Side-chain swaps in a nanobody against a Tox-REase-7 domain

The target, from a Tox-REase-7 domain-containing protein of Skermanella stibiiresistens: MTVSLNKRFGDAFEAAALSAIRSVVKKTRSYSHALRRITYPDARTDTFLAEVKSGAEVTLTPQIAAQLSIAKEEGLLYYLVVNMQTQVAPEVLARISSHAPSGAEGVAKGMVVRFETSSGKFFRY

The starting binder, a 115-residue nanobody: QVQLVESGGGLVQAGGSLRLSCAASGFTLSESNSYWYRQAPGKEREWVAAIFQLFGLTEYADSVKGRFTISRDNAKNTVYLQMNSLKPEDTAVYYCYVIRRGDYWGQGTQVTVSA

Folding the sequences together gives this model.
């Protein structure tokens, strides 16, 4: 079985991004009570859940919806880390706020950030 | 037990500077983001600044960009807000805020800017 070039590139991006946020974690089984769904975020700590995506587009999949729900339920930050070219759907962007502590239903506190593998730096989406 | 204690507020003339501090205990600030909010009399609490340590990023409300700087000292487990070129409209109680399995607010520190 041959791993595609896109999968190897995506795996390398994920490893670099997780190393840059100093996360040495196995994907941890997490459960959304509201959506009754199991998901495995790429990183999970006492303060945040993080998902790393290197594809061309990120949409509101059941996986991402469950992760957002869990972040809300458990009082955690939600980070979505993407590459410099990834397009994140407006529906996903609307559910993550970098500076609102309260008020908006269905909105997790957190950030969508870009990671540049060549520099090891993060940028605002 | 998480505690956040703000200090450094006071009375200052317009154009002056103050540095606010928020010392954290029972929690390591480097594990999360740190935020400053403020609440003027008769108004809702509004966001002022955030530091996203994991990413090396800071964000500011438009009303304070170029005048305020958020920073952090991990050795002292303390987040700061350097406020320069203060204006009367900056008068408010300033609150430190962090998130770690829930929301944590400091008690606030009063900043009063006289004309």
């Amino acid at each position: 079985m041959t791993v595609s070039l896109n999968k190897r590139f995506g795996d390398a991006f994920e490893a670099a991004a997780l190393s840059a946020i100093r996360s040495v974690v196995k994907k941890t089984r997490s459960y959304s009570h509201a959506l009754r769904r199991i998901t495995y975020p790429d990183a999970r700590t006492d303060t945040f859940l993080a998902e790393v995506k290197s594809g061309a587009e990120v949409t509101l999949t059941p996986q991402i919806a469950a992760q957002l729900s869990i972040a809300k339920e458990e009082g955690l930050l939600y980070y979505l880390v993407v590459n410099m070219q990834t397009q994140v759907a407006p529906e996903v962007l609307a559910r993550i706020s970098s500076h609102a502590p309260s008020g908006a239903e269905g909105v997790a506190k957190g950030m969508v950030v870009r990671f540049e593998t060549s520099s090891g730096k993060f940028f605002r989406y | 037990q998480v505690q956040l204690v703000e200090s450094g507020g006071g009375l200052v003339q317009a154009g002056g500077s103050l540095r606010l501090s928020c010392a954290a205990s029972g929690f390591t600030l480097s594990e999360s983001n740190s935020y400053w909010y403020r609440q003027a009399p008769g108004k809702e609490r509004e966001w002022v600044a955030a530091i996203f340590q994991l990413f090396g990023l800071t964000e500011y409300a438009d009303s304070v960009k170029g005048r305020f700087t958020i920073s952090r000292d991990n050795a002292k487990n303390t987040v700061y807000l350097q406020m320069n070129s203060l204006k009367p409209e900056d008068t408010a109680v300033y609150y430190c805020y962090v998130i770690r399995r829930g929301d944590y607010w400091g008690q606030g520190t009063q900043v009063t800017v006289s004309a």

The site centered on a largely hydrophobic patch of the target, formed by helix residue Ile21 and strand residues Phe48, Leu77, Tyr79, Met111, Val113 and Phe122. Around it lay polar loop residues and charges such as Asp46, Lys109 and Arg124. Numbering is sequential along each chain, not by an antibody scheme. All structures and outcomes here were computed, with predicted complexes judged at the interface, and none was measured.

Each mutant was built from and compared with the baseline, the best design so far. Swaps were always in the binder, and because they came in groups, their individual roles are inferences.

The first mutant changed phenylalanine 55 to leucine and isoleucine 99 to leucine, and was predicted to bind far worse. In CDR2, Phe55 had lain against the target's Ile21, Tyr79, Met111, Val113 and Phe122, whereas leucine reached only Tyr79 and Phe122. In CDR3, Leu99 kept the target's Leu77 and met Pro101 but lost Gly75 and Leu76. The smaller side chain at 55 probably left the hydrophobic patch underfilled.

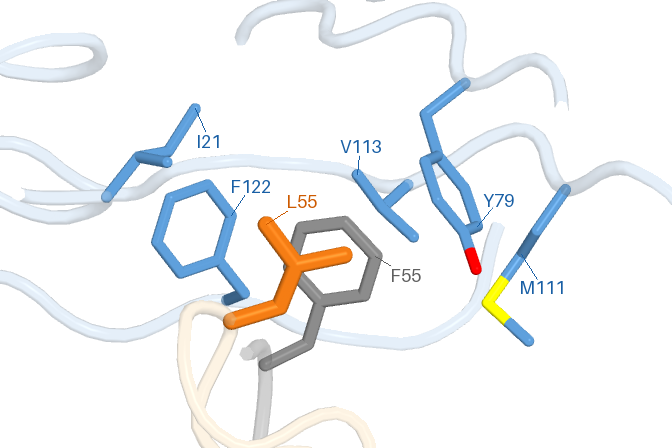
Phenylalanine 55 to leucine beside the target's Ile21, Tyr79, Met111, Val113 and Phe122, with the old side chain gray, the new one orange and target residues blue. Here and below, any dashes link polar atoms that lie close in one sampled model; only those that persist from model to model count as bonds in the text.

Changing serine 30 to aspartate and isoleucine 99 to phenylalanine was predicted to be helpful. Phe99 kept isoleucine's contacts with the target's Gly75, Leu76 and Leu77 and added Lys109, whose long aliphatic stem can suit a ring. Neither residue at 30, in CDR1, held a lasting contact, making the ring the likelier contributor. This mutant became the baseline.

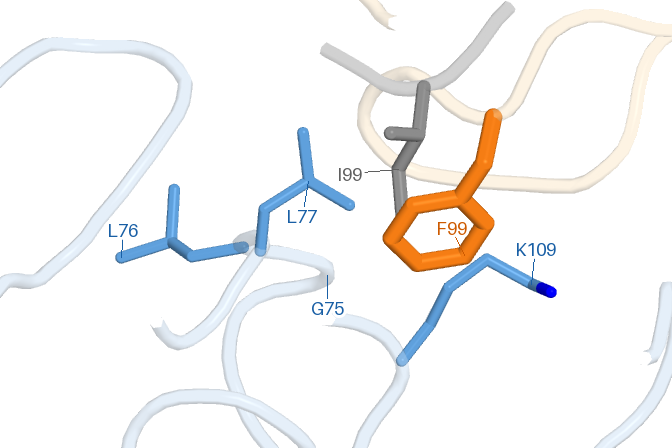
Isoleucine 99 to phenylalanine near the target's Gly75, Leu76, Leu77 and Lys109.

With asparagine 33 to serine, tyrosine 35 to serine and leucine 57 to alanine, predicted affinity was lower. Ser33 touched the target's Leu77 but lacked asparagine's hydrogen bond to Tyr79. Ser35 lost tyrosine's hydrogen bond to the target's Ser98 backbone and its contact with His99, and Ala57 no longer reached Phe123. Any of these truncations could have contributed.

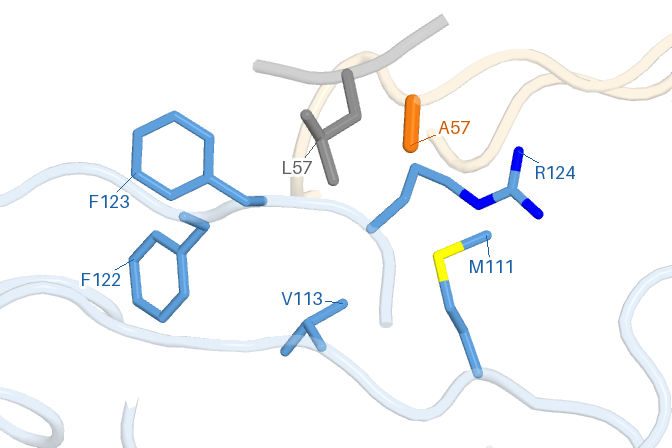
Leucine 57 to alanine near the target's Met111, Phe123 and Arg124.

Swapping tyrosine 35 to phenylalanine, glycine 102 to leucine and aspartate 103 to glutamate was predicted to be harmless, with no clear gain, so the baseline stayed. Phe35 lost the hydroxyl's hydrogen bond but lay against the target's Ser98 and His99. Leu102 found no partner, while the longer Glu103 formed a salt bridge with the target's Lys109. Gains and losses may have cancelled.

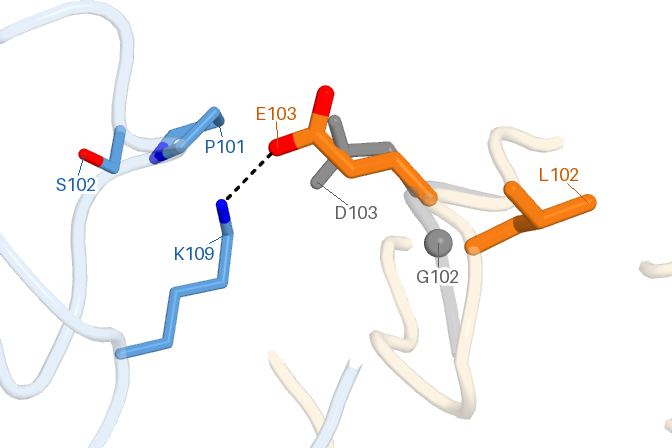
Aspartate 103 to glutamate and glycine 102 to leucine near the target's Pro101, Ser102 and Lys109.

The mutant with glutamate 31 to glycine and serine 32 to isoleucine was predicted to bind better. Gly31 gave up glutamate's hydrogen bond to the target's Thr47, and Ile32, like serine, had no persistent contact, so local contacts did not explain the gain. The binder settled differently, bringing its Tyr37 and Tyr97 against the target's Val107, perhaps because glycine freed CDR1. Both swaps entered the baseline.

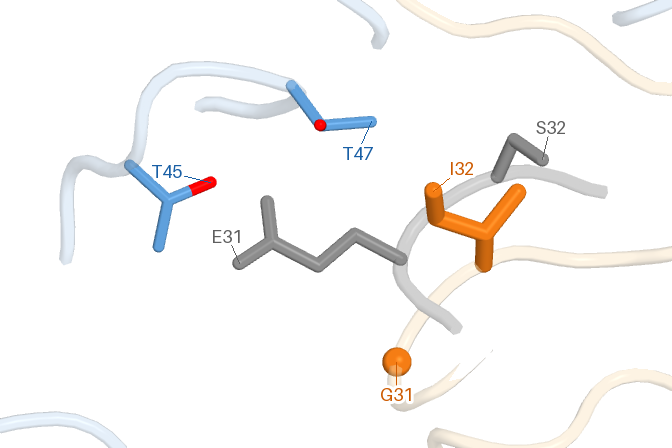
Glutamate 31 to glycine and serine 32 to isoleucine near the target's Thr45 and Thr47.

Together, tyrosine 35 to threonine and glutamate 59 to arginine were predicted to destabilize the complex. Tyr35 had only grazed the target in this baseline, and threonine made no regular contact. Glu59 had formed a salt bridge with the target's Arg124. Arg59 hydrogen-bonded to the target's Ser98 but put a positive charge beside Arg124, a plausible penalty, and the binder moved.

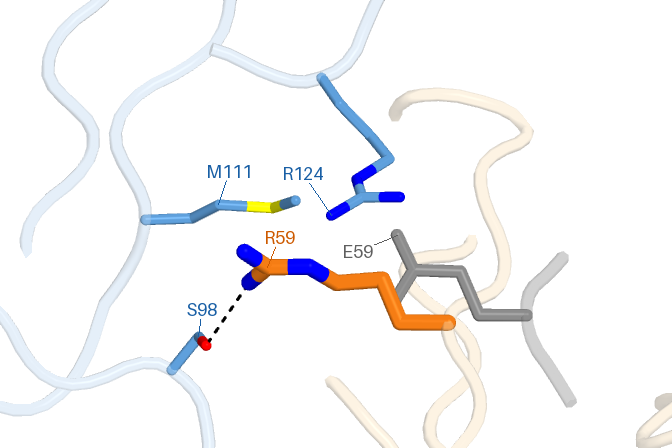
Glutamate 59 to arginine near the target's Ser98, Met111 and Arg124.

Predicted affinity was much lower after swapping leucine 54 to valine and phenylalanine 55 to methionine. The shorter Val54 kept the target's Ile21 and Phe48 but lost Tyr79, and Met55 lost the target's Met111. Both replacements were hydrophobic, which suggested that size and shape mattered too.

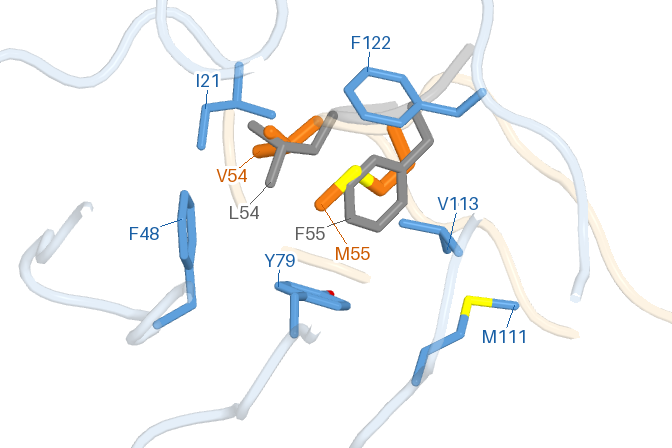
Leucine 54 to valine and phenylalanine 55 to methionine near the target's Ile21, Phe48, Tyr79 and Met111.

Combining leucine 54 to tyrosine, phenylalanine 55 to methionine and tyrosine 97 to methionine was predicted to be very harmful. Tyr54 left the target's Phe48 and Tyr79 for Arg22, perhaps being too bulky for leucine's place, and Met55 lost Ile21 and Met111. Met97 gave up tyrosine's contacts with the target's Val107 and Ala108, including a hydrogen bond to the Ala108 backbone.

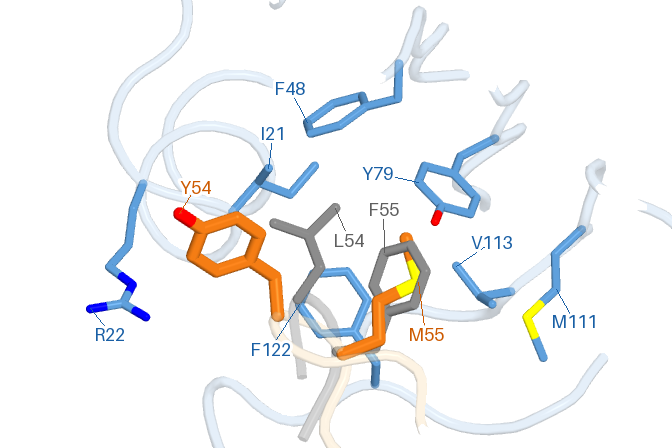
Leucine 54 to tyrosine and phenylalanine 55 to methionine near the target's Ile21, Arg22, Phe48, Tyr79 and Met111.

A mutant carrying leucine 57 to glutamine and arginine 101 to glycine was predicted to bind much worse. Leu57 had rested against the target's Phe123, and Arg101 had hydrogen-bonded to the backbones of its Asp46 and Glu74. The mutant could not be placed reliably on the target, so its new contacts were unknown.

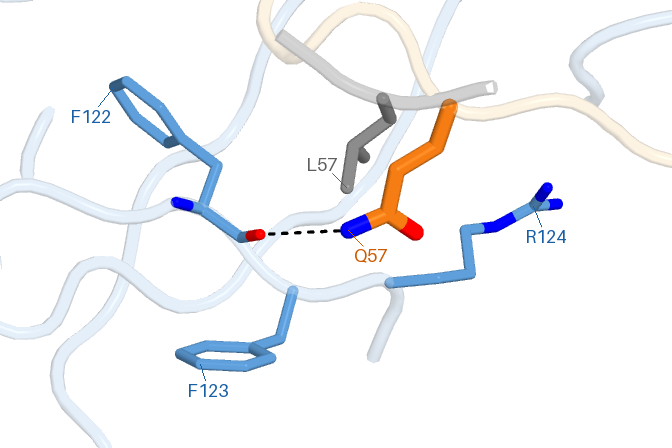
Leucine 57 to glutamine near the target's Phe122, Phe123 and Arg124.

Changing tyrosine 97 to phenylalanine and phenylalanine 99 to lysine was predicted to destabilize the complex greatly. Phe97 kept the target's Val107 but had no hydroxyl for the Ala108 backbone. Lys99 kept the target's Leu77 and hydrogen-bonded to the Gly75 backbone, but lost Pro101 and Ala108. A flexible, charged chain was probably a poor substitute for a ring on this nonpolar surface.

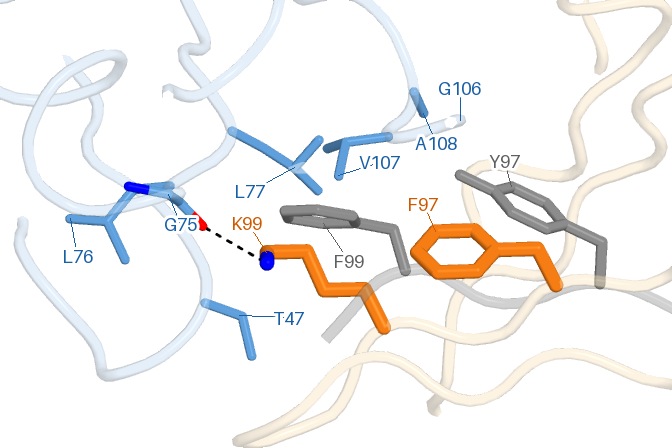
Tyrosine 97 to phenylalanine and phenylalanine 99 to lysine near the target's Gly75, Leu77, Val107 and Ala108.

Swapping tyrosine 35 to glycine and tyrosine 97 to glycine gave a lower predicted affinity. Both glycines merely brushed the target's Val107, and Tyr97's hydrogen bond to Ala108 disappeared. The binder's Asn33 and Tyr37 found new hydrogen bonds to the target's backbone, apparently too little to replace the rings.

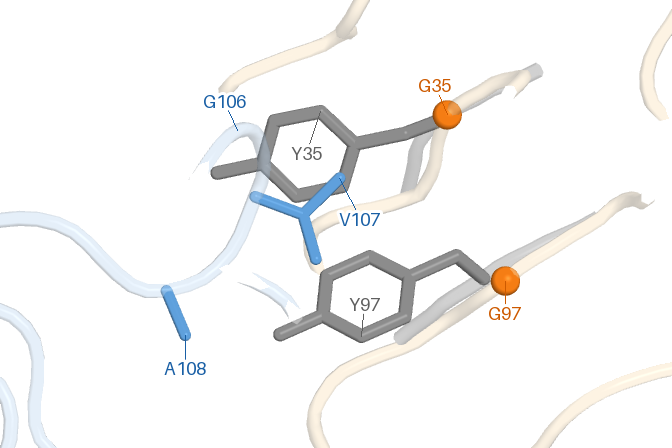
Tyrosine 35 to glycine and tyrosine 97 to glycine near the target's Gly106, Val107 and Ala108.

With phenylalanine 99 to tyrosine and arginine 101 to glycine, predicted affinity was about unchanged, and the baseline stayed. Tyr99 kept the ring's contacts, reached the target's Ser102 and hydrogen-bonded to its Gly75 backbone, while Gly101 lost arginine's contacts. Losing Arg101 was thus tolerable here. That cast suspicion on Gln57 in the earlier Gly101 mutant, although Tyr99 may have been compensating.

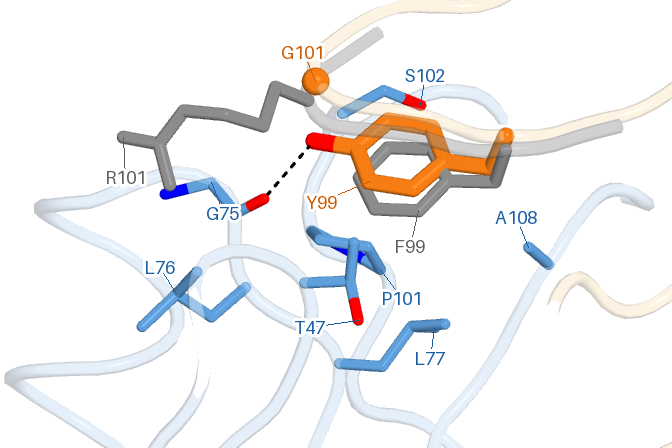
Phenylalanine 99 to tyrosine and arginine 101 to glycine near the target's Gly75, Leu77, Pro101, Ser102 and Ala108.

The pair phenylalanine 55 to glutamine and tyrosine 97 to glutamine was predicted to be severely harmful. Gln55 hydrogen-bonded to the backbones of the target's Gly120 and Phe122 but abandoned the rest of the hydrophobic patch. Gln97 lost the target's Val107 and Ala108, and the binder repositioned. Polar bonds seemingly could not repay the lost nonpolar contact.

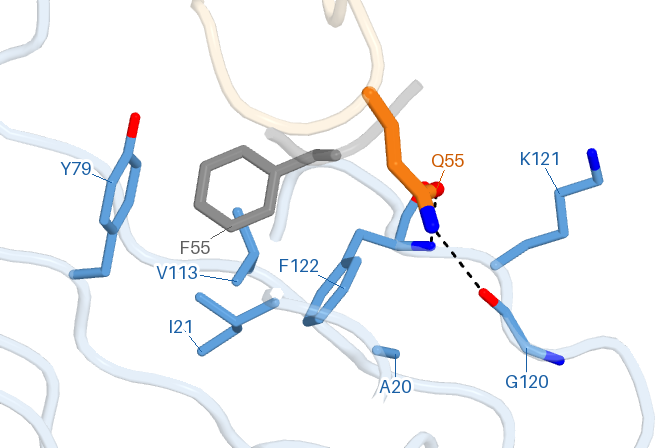
Phenylalanine 55 to glutamine near the target's Ile21, Tyr79, Val113, Gly120 and Phe122.

Changing phenylalanine 52 to arginine, leucine 54 to phenylalanine and phenylalanine 55 to methionine was predicted to make binding far worse. Arg52 kept the target's Met111 and added hydrogen bonds to Tyr79 and the Lys109 backbone. Phe54 traded the target's Phe48 for Phe122, while Met55 lost all regular contact. A ring at 54 did not appear to stand in for one at 55.

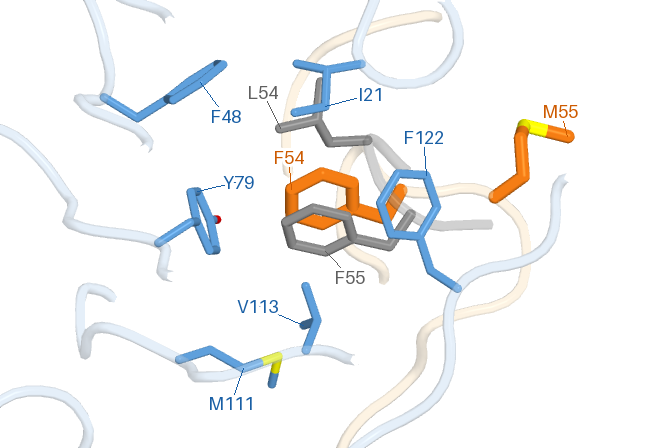
Leucine 54 to phenylalanine and phenylalanine 55 to methionine near the target's Ile21, Phe48, Tyr79 and Phe122.

The swaps asparagine 33 to leucine, glutamine 53 to glutamate and arginine 100 to tyrosine were predicted to stabilize the complex. Leu33 exchanged a hydrogen bond to the target's Tyr79 for contact with Leu77, Tyr79, Ser98 and Met111, extending the hydrophobic cover. Glu53 formed a salt bridge with the target's Arg22, where glutamine had had no partner. Tyr100 gave up a salt bridge with the target's Asp46 and leaned on Thr47. The binder's Tyr35 also regained its bond to the target's Ser98. No swap could be credited alone, and all three joined the baseline.

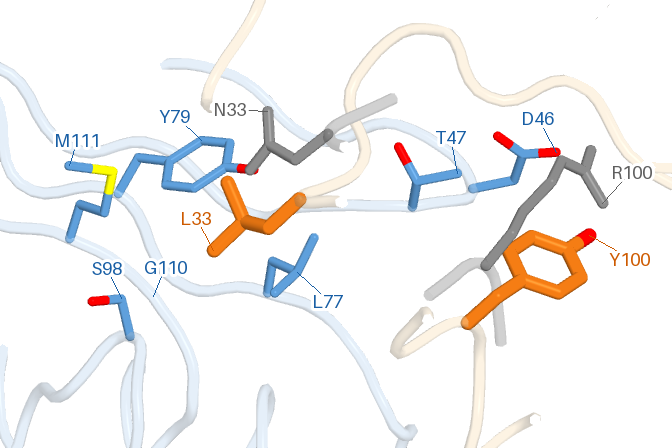
Asparagine 33 to leucine and arginine 100 to tyrosine near the target's Asp46, Thr47, Leu77, Tyr79, Ser98 and Met111.

A mutant with glycine 31 to threonine, tyrosine 35 to glycine and phenylalanine 55 to leucine had a far lower predicted affinity. Thr31 lost glycine's backbone hydrogen bond to the target's Tyr79, and Gly35 lost Ser98 and His99. As the binder moved, Leu55 left the target's Ile21, Tyr79 and Met111 and picked up Phe123. Both loops seemed to have loosened their hold on the patch.

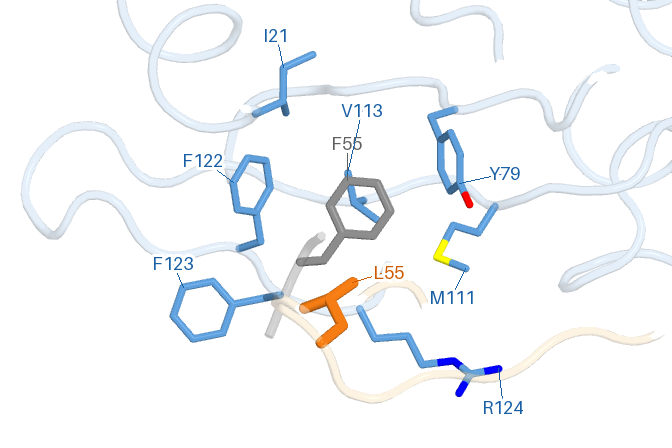
Phenylalanine 55 to leucine near the target's Ile21, Tyr79, Met111, Val113, Phe122 and Phe123.

Swapping tyrosine 35 to leucine and leucine 54 to isoleucine was predicted to be harmful. Ile54 kept leucine's partners, the target's Ile21, Phe48 and Tyr79. Leu35, however, lost the target's Ser98 and His99, and the binder's Gly31 and Leu33 both let go of Tyr79. The missing ring was the likelier cause, perhaps because it had helped seat CDR1.

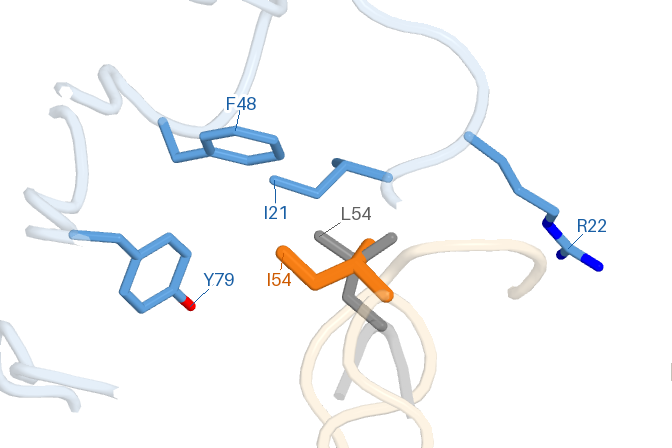
Leucine 54 to isoleucine near the target's Ile21, Phe48 and Tyr79.

Changing aspartate 30 to glutamine and leucine 33 to methionine was predicted to be neutral, and neither swap was kept. Gln30 lost the salt bridge that Asp30 now made with the target's Arg22. Met33 kept the target's Ser98 but left Leu77, Tyr79 and Met111 for Lys109 and Gly110. The contacts did not show why these losses cost so little.

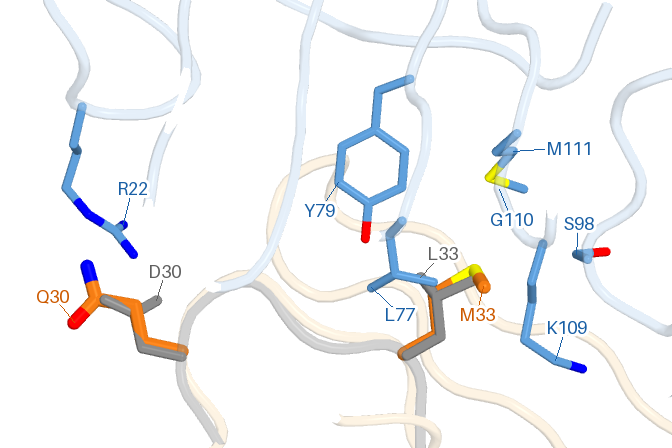
Aspartate 30 to glutamine and leucine 33 to methionine near the target's Arg22, Leu77, Tyr79, Lys109, Gly110 and Met111.

The best design overall carried Asp30, Gly31, Ile32, Leu33, Glu53, Phe99 and Tyr100. Its interface was modelled with confidence, and it was predicted to bind far better than the start.

Its sequence: QVQLVESGGGLVQAGGSLRLSCAASGFTLDGILSYWYRQAPGKEREWVAAIFELFGLTEYADSVKGRFTISRDNAKNTVYLQMNSLKPEDTAVYYCYVFYRGDYWGQGTQVTVSA

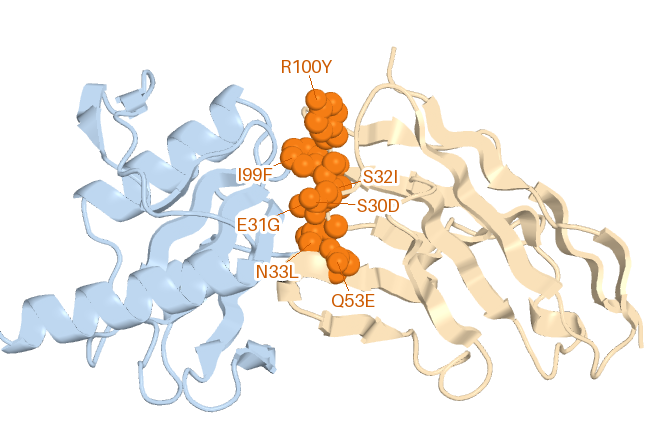
The whole final complex, with the target pale blue, the binder pale orange and the side chains that differ from the start as orange spheres.

The predictions favored a binder that filled the hydrophobic patch around the target's Tyr79 and Met111. Phenylalanine at binder position 55 was the clearest preference, since every mutant replacing it was predicted to bind far worse, though always alongside other swaps. Leucine at 54 and leucine or methionine at 33 suited the neighboring surface. An aromatic ring was favored at 99, against the target's Gly75 to Leu77, and at 35, beside its Ser98 and His99. At the rim, the best design placed acidic residues at 30 and 53 facing the target's Arg22 and at 59 facing Arg124, and kept a flexible glycine at 31.

The predictions argued against non-aromatic residues at 35, 55 and 99, rings or valine at 54 and a positive charge at 59, and less directly against replacing Leu57 or Tyr97. New hydrogen bonds generally did not make up for lost hydrophobic cover.